# A nanobody against a viral macro domain

The target is a macro domain-containing protein from an unclassified Caudoviricetes virus, and the sequence shown may be a single domain of it.

Target sequence: MILKHERLSYKRGLVGNEIFMFTANSTIRANGNLVMGAGCAKSVRDFYQGIDKQFGDKIVNLQEFNTTFVKWKEQWIGAFQTKLHWQKESPLYLVRDGVEKLTRIANERPQWIFHLPCPAVNHGGQSVDDVLPLLEQLPNNVIVYSDK

Starting nanobody (VHH): QVQLQESGGGLVQAGGSLRLSCAASGGTSGLQQMAWFRQAPGKAREFAAGILIGYGSTDYEDSVKGRFTISRDNAKNTMYLQMNSLKPEDTAVYYCAAPAPNVIILGGVAKYFAYWGKGTQVTVSS

Computed backbone of the complex, before any changes:
């Protein structure tokens, strides 16, 4: 993986081979929308209007969530699961499982660039020092953003 | 692969009590939520009560609040519904349900629940 010491901004334009990702819980509202009420998930919801419904519809039909993608208009957006319930801290095993899946996806698509905020550290309650070693297996077409 | 099996249904007089059980087996790893739905004759399947596994948080449909209590024995992977002060309008088939592993559903929307038991009949006579 490539580490950038800055906050990921969802406002910048993307080249067609770039994918923005956000860190996600797996809690679905009564209306079918994924809970995306805080942090980078809220930024994605605000910028990509309606995407919370697309993720909710997808997630309820998956056998295994961990990491999944939806197409919003002509843009792919990825969810990296770090939580189960939106109000609780992120267990490290979810980060480990998500990294394993993203590693496979990114290796299969070496022409694609994945932009990932550092998982589980802000609202997830994990230290950067505990999370970064789990990210080491990510290939170099994954850019991880940490403002610490 | 989650398998859900209800038990404890039956015939009871109004004002009486029943206790339903739902045993979960198979691929229960990652299961985060279980719920009871009920289907009265000629009606849609409706949410009655739900519990978050691990967190223990509970939720109830308004018509059963104060009369029904949902609980769970984590060691046995078994959910219970204690039904007190039963009324004839509680007559229904009661279903145990769960979402896919690692998914939590806010609110009682049946179509988002992936796994269902076969149901157990509760009949409340006047």
């Amino acid at each position: 993986m490539i580490l950038k010491h800055e906050r990921l901004s969802y406002k910048r334009g993307l080249v067609g081979n770039e994918i923005f990702m956000f860190t996600a819980n797996s809690t679905i509202r009564a209306n079918g929308n994924l809970v995306m009420g805080a942090g980078c998930a809220k930024s994605v919801r605000d910028f990509y209007q309606g995407i919370d419904k697309q993720f909710g519809d997808k997630i309820v039909n998956l056998q295994e969530f961990n990491t999944t993608f939806v197409k919003w208009k002509e843009q792919w957006i990825g969810a990296f699961q770090t939580k189960l319930h939106w109000q609780k801290e992120s267990p490290l095993y979810l980060v480990r499982d998500g990294v394993e899946k993203l590693t496979r996806i990114a290796n299969e698509r070496p022409q694609w660039i994945f932009h990932l905020p550092c998982p589980a550290v802000n609202h997830g309650g994990q230290s950067v020092d505990d999370v970064l070693p789990l990210l080491e297996q990510l290939p170099n077409n994954v850019i991880v953003y940490s403002d610490k | 692969q989650v398998q859900l099996q209800e038990s404890g249904g039956g015939l009871v007089q109004a004002g009486g009590s029943l206790r339903l059980s739902c045993a979960a087996s198979g691929g229960t790893s990652g299961l985060q939520q279980m719920a009871w739905f009920r289907q009265a004759p000629g009606k849609a399947r409706e949410f009655a009560a739900g519990i978050l596994i691990g967190y223990g948080s509970t939720d109830y449909e308004d018509s059963v609040k104060g009369r029904f209590t949902i609980s769970r024995d984590n060691a046995k992977n078994t959910m219970y519904l204690q039904m007190n002060s039963l009324k004839p309008e509680d007559t229904a088939v009661y279903y145990c349900a769960a979402p896919a592993p690692n998914v939590i559903i806010l609110g009682g929307v049946a179509k988002y629940f992936a796994y269902w038991g076969k149901g157990t009949q509760v009949t409340v006579s006047s």

The site consists mostly of loops, around target residues 26–35, 59–65 and 81–88. Numbering runs sequentially along each chain rather than following an antibody scheme. All structures and binding outcomes here are computed, and none has been tested experimentally.

At the start, the nanobody's CDR3 lies along the target's 26–35 loop, with Ile104 and Leu106 forming backbone hydrogen bonds to it. Gln32 in CDR1 meets target Leu84, and Tyr55 in CDR2 meets target His85 and Lys88. Every substitution is in the nanobody, and each variant is built on and compared with the current lead, initially the starting design.

## CDR3 and the loops beside it

If I introduce leucine 106 to tryptophan, glycine 107 to proline and valine 109 to glutamate, does binding go down?

Prediction: Yes, it drops. Leu106 normally lies against target Thr27, Ile28 and Arg29, while Gly107 and Val109 sit by target Ala30. The variant cannot be placed reliably on the target. Added bulk, rigidity or charge could each be responsible.

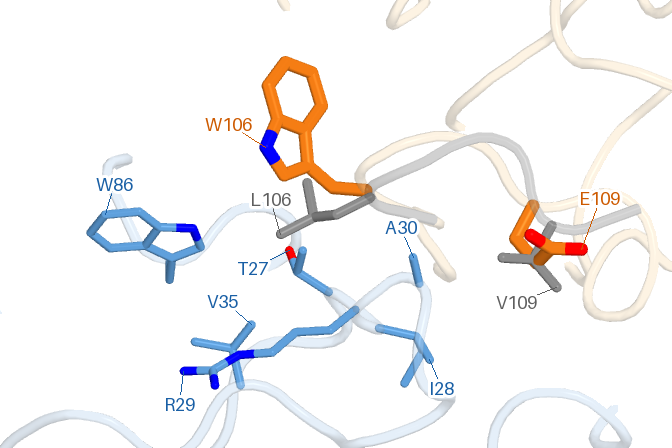
Leucine 106 to tryptophan and valine 109 to glutamate near target Thr27 to Ala30, with old side chains gray, new ones orange and target residues blue. Each close-up shows one of several predicted models, with close polar atoms joined by dashes; some don't hold up in repeat predictions, and the text doesn't count them.

Is the alanine 100 to tyrosine variant predicted to improve on the current lead?

Prediction: Yes, a large improvement. Alanine only grazes target Leu62, whereas tyrosine rests against target Val60, Asn61, Leu62 and Gln63. Its broad ring probably covers surface that a methyl group cannot reach. This variant becomes the current lead.

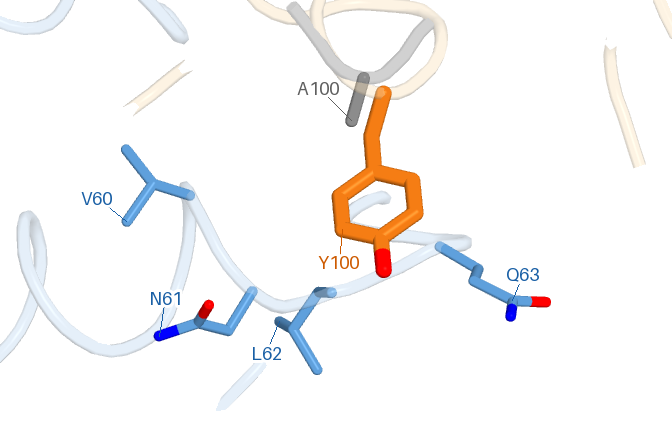
Alanine 100 to tyrosine beside target Val60, Asn61, Leu62 and Gln63.

Should I expect tyrosine 100 to proline, valine 103 to arginine and tyrosine 112 to phenylalanine to leave binding intact, or change it?

Prediction: Change it, much for the worse. Proline gives up most of the ring's contact, and Phe112 lacks tyrosine's hydrogen bond to the target Gly32 backbone. Nanobody Asn102 also loses a backbone hydrogen bond to target Gln81. Arg103 bonds to the backbone of target Ile59, Leu62 and Gln63, apparently without compensating.

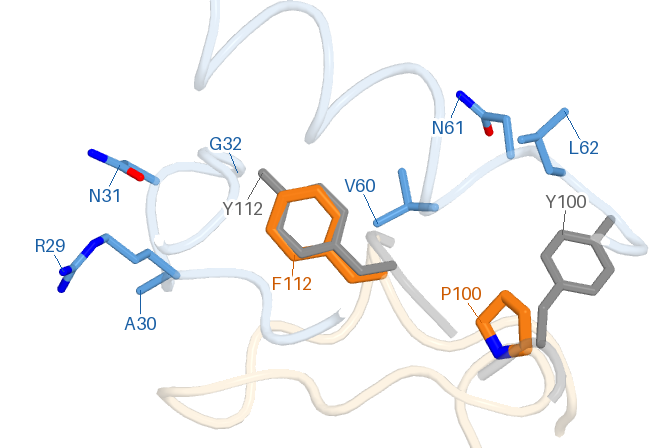
Tyrosine 112 to phenylalanine and tyrosine 100 to proline near target Gly32, Val60 and Leu62.

What do leucine 52 to serine, leucine 106 to tyrosine and tyrosine 112 to phenylalanine do to target engagement?

Prediction: Probably much weaker engagement. In the current lead, Leu52 of CDR2 brushes target His85, and Leu106 lies against target Thr27 and Arg29. The variant has no dependable modelled position. An aromatic ring at 106 is again a suspect, though it is not tested alone.

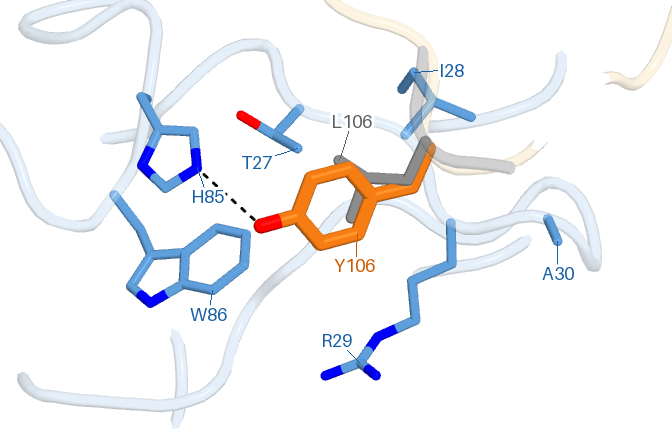
Leucine 106 to tyrosine near target Thr27 to Ala30, His85 and Trp86.

Is asparagine 102 to glutamine likely to strengthen binding?

Prediction: No, it probably weakens it. The longer residue keeps the backbone hydrogen bond to target Ser26 and the contact with target Leu84, but loses the bond to target Gln81. Nanobody Leu106 also loses touch with target Arg29, suggesting a small shift in CDR3.

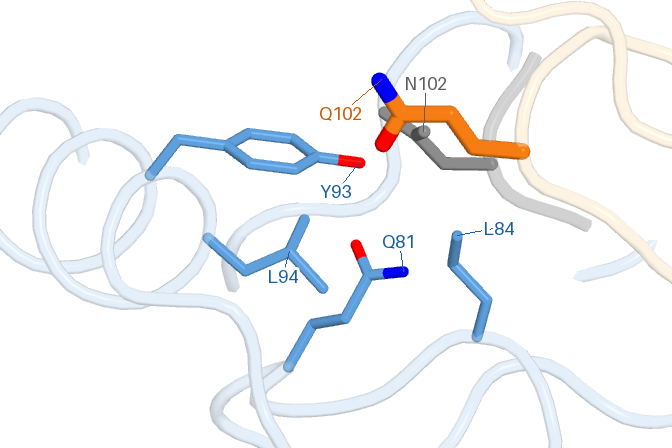
Asparagine 102 to glutamine near target Gln81, Leu84 and Tyr93.

If I introduce isoleucine 104 to leucine, leucine 106 to tryptophan and glycine 107 to isoleucine, does binding go down?

Prediction: Yes, it drops sharply. Ile104 normally pairs its backbone with target Ser26 and Ile28 while touching target Thr27, Leu84 and His85. No trustworthy binding arrangement emerges for the variant. Reshaping and enlarging this closely fitted stretch may disrupt the pairing.

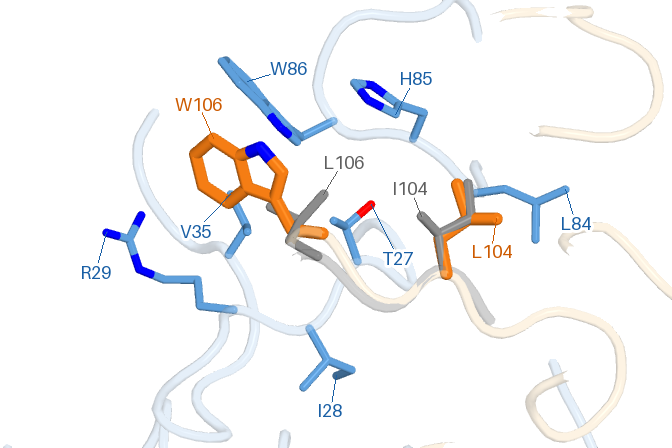
Leucine 106 to tryptophan and isoleucine 104 to leucine near target Thr27, Ile28, Leu84 and His85.

## CDR2 and the neighboring CDR3 contacts

Is the tyrosine 55 to serine variant predicted to improve on the current lead?

Prediction: No, a large step backward. Tyrosine lies against target His85 and Lys88, but serine only skims Lys88. Nanobody Asn102 also loses its bond to target Gln81. Keeping a hydroxyl is evidently not enough, so the ring probably matters.

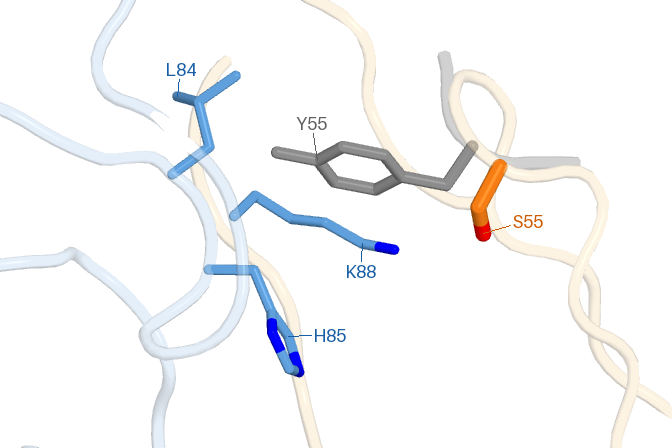
Tyrosine 55 to serine near target Leu84, His85 and Lys88.

Should I expect serine 57 to aspartate, asparagine 102 to glutamine and tyrosine 112 to phenylalanine to leave binding intact, or change it?

Prediction: Change it, for the better. Ser57 has no lasting contact, whereas Asp57 forms a salt bridge with target Lys88. Gln102 again loses the bond to target Gln81, and Phe112 stays against target Gly32 and Val60 without tyrosine's hydrogen bond. The charge pair is the likeliest benefit, though it is not isolated. All three substitutions carry forward.

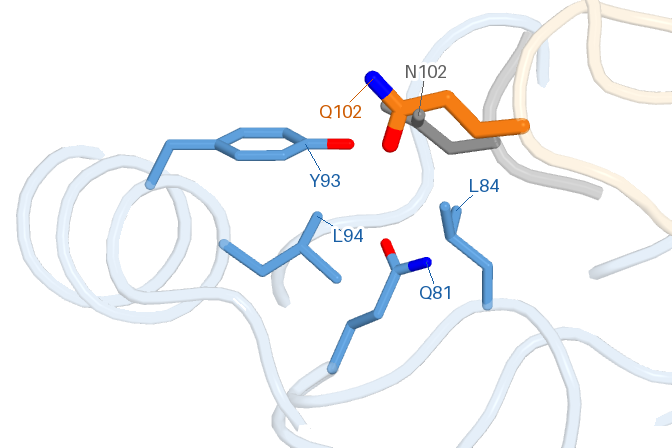
Asparagine 102 to glutamine beside target Gln81, Leu84, Tyr93 and Leu94.

What do tyrosine 55 to histidine, tyrosine 100 to phenylalanine and isoleucine 104 to valine do to target engagement?

Prediction: Probably weaker engagement. Phe100 preserves tyrosine's contacts. His55 keeps target Lys88 but loses His85, and Val104 keeps its backbone bonds but no longer reaches target Leu84 or His85. The smaller side chains plausibly leave that patch poorly covered.

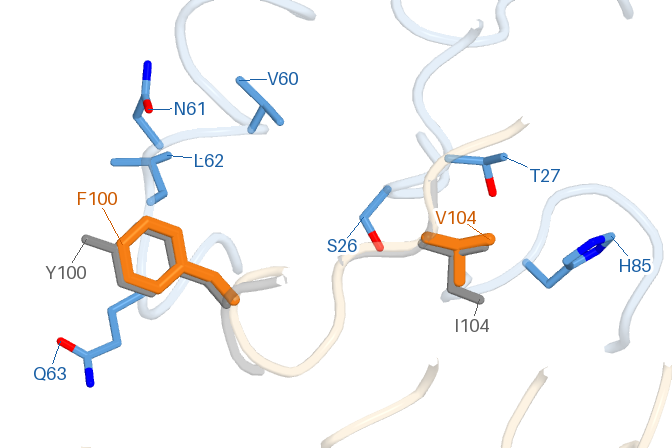
Isoleucine 104 to valine and tyrosine 100 to phenylalanine near target Ser26, Thr27, His85 and Val60 to Gln63.

Are leucine 52 to phenylalanine, valine 103 to glycine and isoleucine 105 to methionine likely to strengthen binding?

Prediction: No, they probably weaken it greatly. Phe52 makes no steady contact, Gly103 loses valine's light touch on target Ile28 and Ile59, and nanobody Gln102 trades target Leu84 for Glu64. Met105 keeps target Ile28 and adds Val60. These changes do not clearly explain so large a drop, although glycine may loosen CDR3.

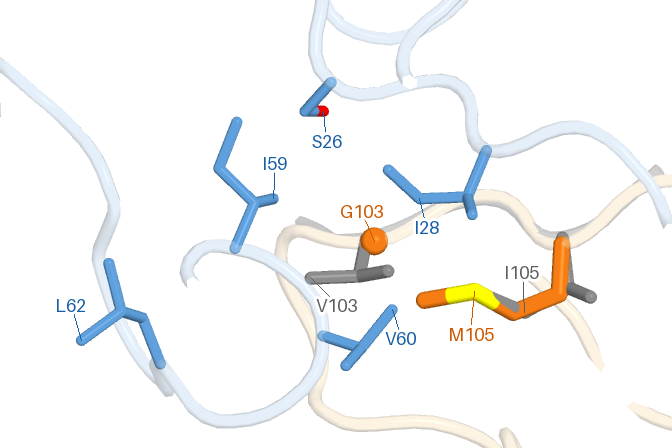
Isoleucine 105 to methionine and valine 103 to glycine near target Ser26, Ile28, Ile59 and Val60.

## The CDR3 stretch along target Ile28

If I introduce leucine 52 to phenylalanine, isoleucine 105 to valine and leucine 106 to isoleucine, does binding go down?

Prediction: Yes, it drops steeply. Phe52 now settles against target His85, and Ile106 adds a backbone bond to target Ala30. However, Val105 scarcely reaches target Ile28, and Ile106 loses leucine's packing against it. Poorer coverage of that hydrophobic side chain may outweigh the gains.

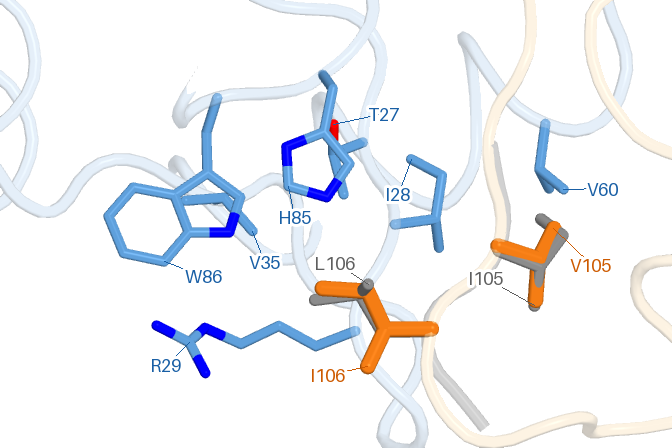
Leucine 106 to isoleucine and isoleucine 105 to valine near target Thr27, Ile28 and Arg29.

Is the variant with tyrosine 100 to isoleucine, isoleucine 104 to leucine and isoleucine 105 to alanine predicted to improve on the current lead?

Prediction: No, a major step backward. Ile100 retains only target Leu62, Leu104 loses target Thr27, and Ala105 hardly meets target Ile28. The salt bridge from nanobody Asp57 also disappears. Gln102 gains hydrogen bonds to target Gln81 and Tyr93, and Val103 gains contact with target Ile59, but these seem insufficient.

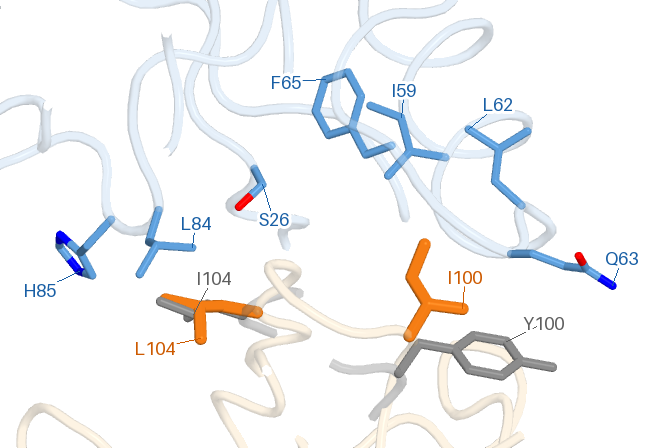
Isoleucine 104 to leucine and tyrosine 100 to isoleucine near target Ser26, Leu62, Gln63, Leu84 and His85.

Should I expect glutamine 102 to asparagine, valine 103 to isoleucine and leucine 106 to glutamate to leave binding intact, or change it?

Prediction: Leave it about intact. Asn102 recovers the bond to target Gln81, Ile103 sits more firmly against target Ile59, and Glu106 hydrogen-bonds to target Trp86. Meanwhile, position 106 loses packing against target Ile28, Tyr55 loses target His85, and Ile104 loses target Thr27. Gains and losses appear to cancel, and the current lead stays.

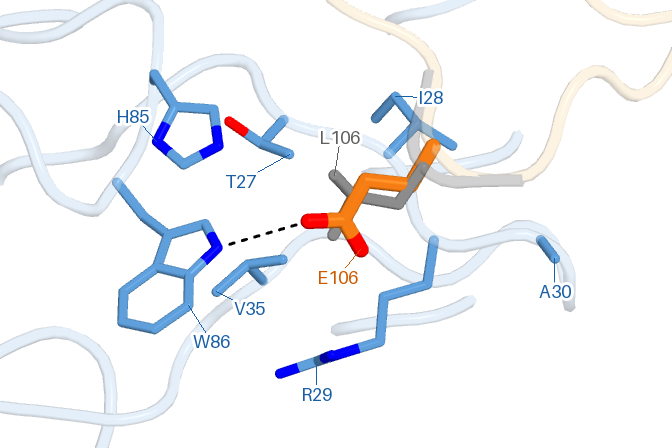
Leucine 106 to glutamate near target Thr27, Ile28 and Trp86.

## CDR1, CDR2 and the base of CDR3

What do serine 29 to phenylalanine, glutamine 32 to asparagine and proline 101 to lysine do to target engagement?

Prediction: Probably stronger engagement. Proline only brushes target Gln63, whereas Lys101 forms a salt bridge with target Glu64. In the nanobody's CDR1, position 29 still has no steady contact and Asn32 keeps target Leu84. Val103 gains contact with target Ile59, while Tyr55 loses target His85 and Gln102 loses target Leu84. The salt bridge is a plausible but unisolated cause, and this variant becomes the current lead.

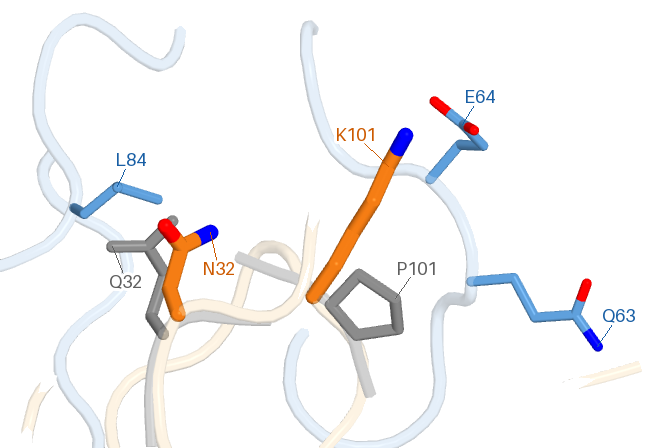
Glutamine 32 to asparagine and proline 101 to lysine near target Gln63, Glu64 and Leu84.

Is tyrosine 55 to alanine likely to strengthen binding?

Prediction: No, it probably weakens it. Tyrosine rests against target Lys88, which alanine can only graze, and nanobody Val103 loses contact with target Val60. As with serine, a short side chain seems unable to replace the ring.

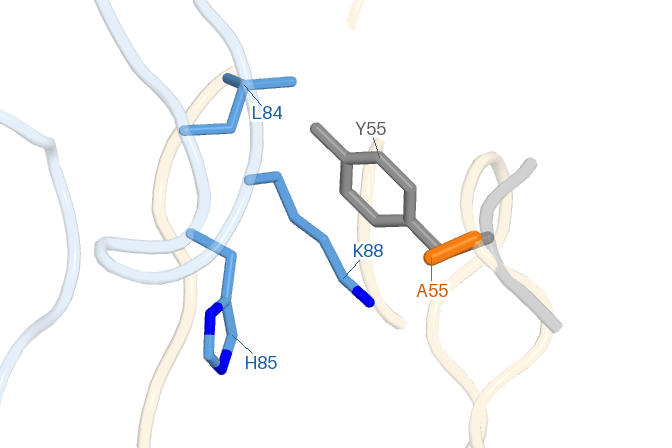
Tyrosine 55 to alanine near target Leu84, His85 and Lys88.

If I introduce asparagine 32 to arginine, glutamine 33 to asparagine and tyrosine 100 to arginine, does binding go down?

Prediction: Yes, it drops. Nanobody Arg32 keeps target Leu84, and position 33 remains without steady contact. Arg100 loses target Gln63, and Val103 loses target Ile59 and Val60. This thinner packing may outweigh the contacts Leu52 and Gln102 gain with target His85 and Leu84, respectively.

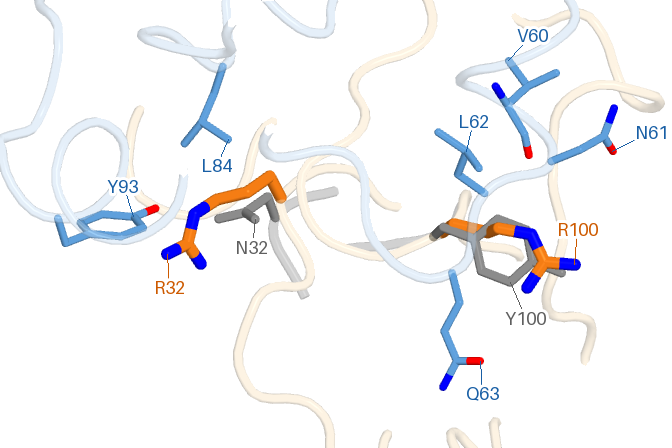
Tyrosine 100 to arginine and asparagine 32 to arginine near target Val60 to Gln63 and Leu84.

Is the glutamine 102 to asparagine variant predicted to improve on the current lead?

Prediction: No, roughly equal. Here glutamine bonds to the target Leu62 backbone and touches target Phe65. Asparagine instead bonds to target Gln81 and the Phe65 backbone and touches Leu84, while both keep the bond to target Ser26. Asparagine's earlier predicted advantage therefore seems to depend on its surroundings. The current lead stays.

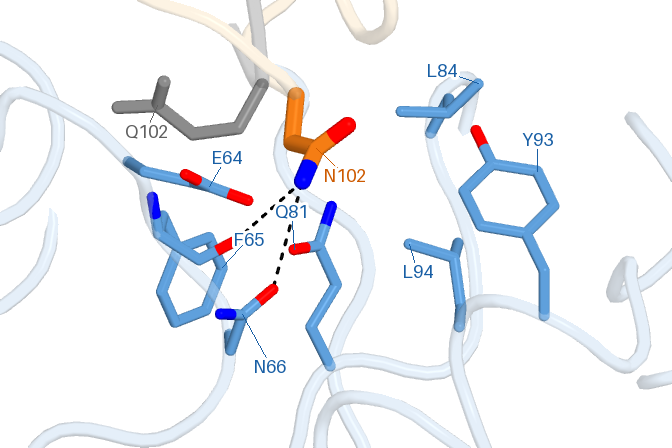
Glutamine 102 to asparagine near target Phe65, Gln81 and Leu84.

## What the predictions favor at this site

The best design carries Phe29, Asn32, Asp57, Tyr100, Lys101, Gln102 and Phe112. It is predicted to be far better than the start, with a confidently modelled interface.

Final nanobody: QVQLQESGGGLVQAGGSLRLSCAASGGTFGLNQMAWFRQAPGKAREFAAGILIGYGDTDYEDSVKGRFTISRDNAKNTMYLQMNSLKPEDTAVYYCAAPYKQVIILGGVAKFFAYWGKGTQVTVSS

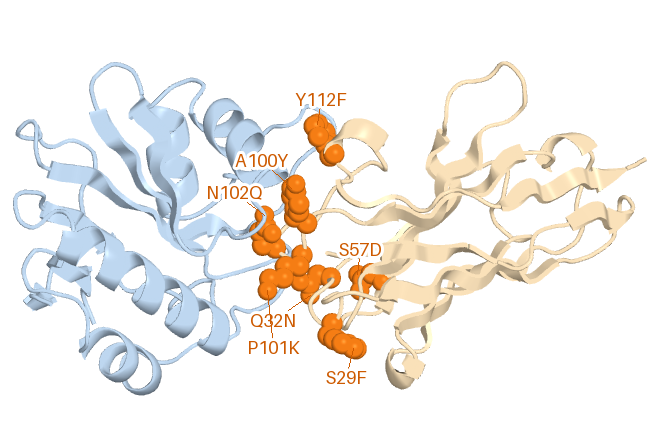
The final complex, with the target pale blue, the nanobody pale orange and side chains that differ from the start as orange spheres.

The predictions favor a CDR3 whose residues 104 and 106 pair with the backbone of the target loop at Ser26 and Ile28. Nanobody Ile104, Ile105 and Leu106 supply well-fitted aliphatic side chains, covering target Thr27, Ile28, Leu84 and His85. Tyrosine at 100, against target Asn61 to Gln63, and at 55, against target Lys88, has the clearest support from single substitutions.

Complementary charges also appear favorable, with nanobody Asp57 facing target Lys88 and Lys101 facing target Glu64, although each arrives with other changes. In the final setting, position 102 accepts either asparagine or glutamine.

The predictions argue against small residues at 55 and, less directly, against non-aromatic residues at 100, shorter side chains at 103 to 105, and aromatic bulk at 106. Extra hydrogen bonds do not rescue the variants that give up much of this packing.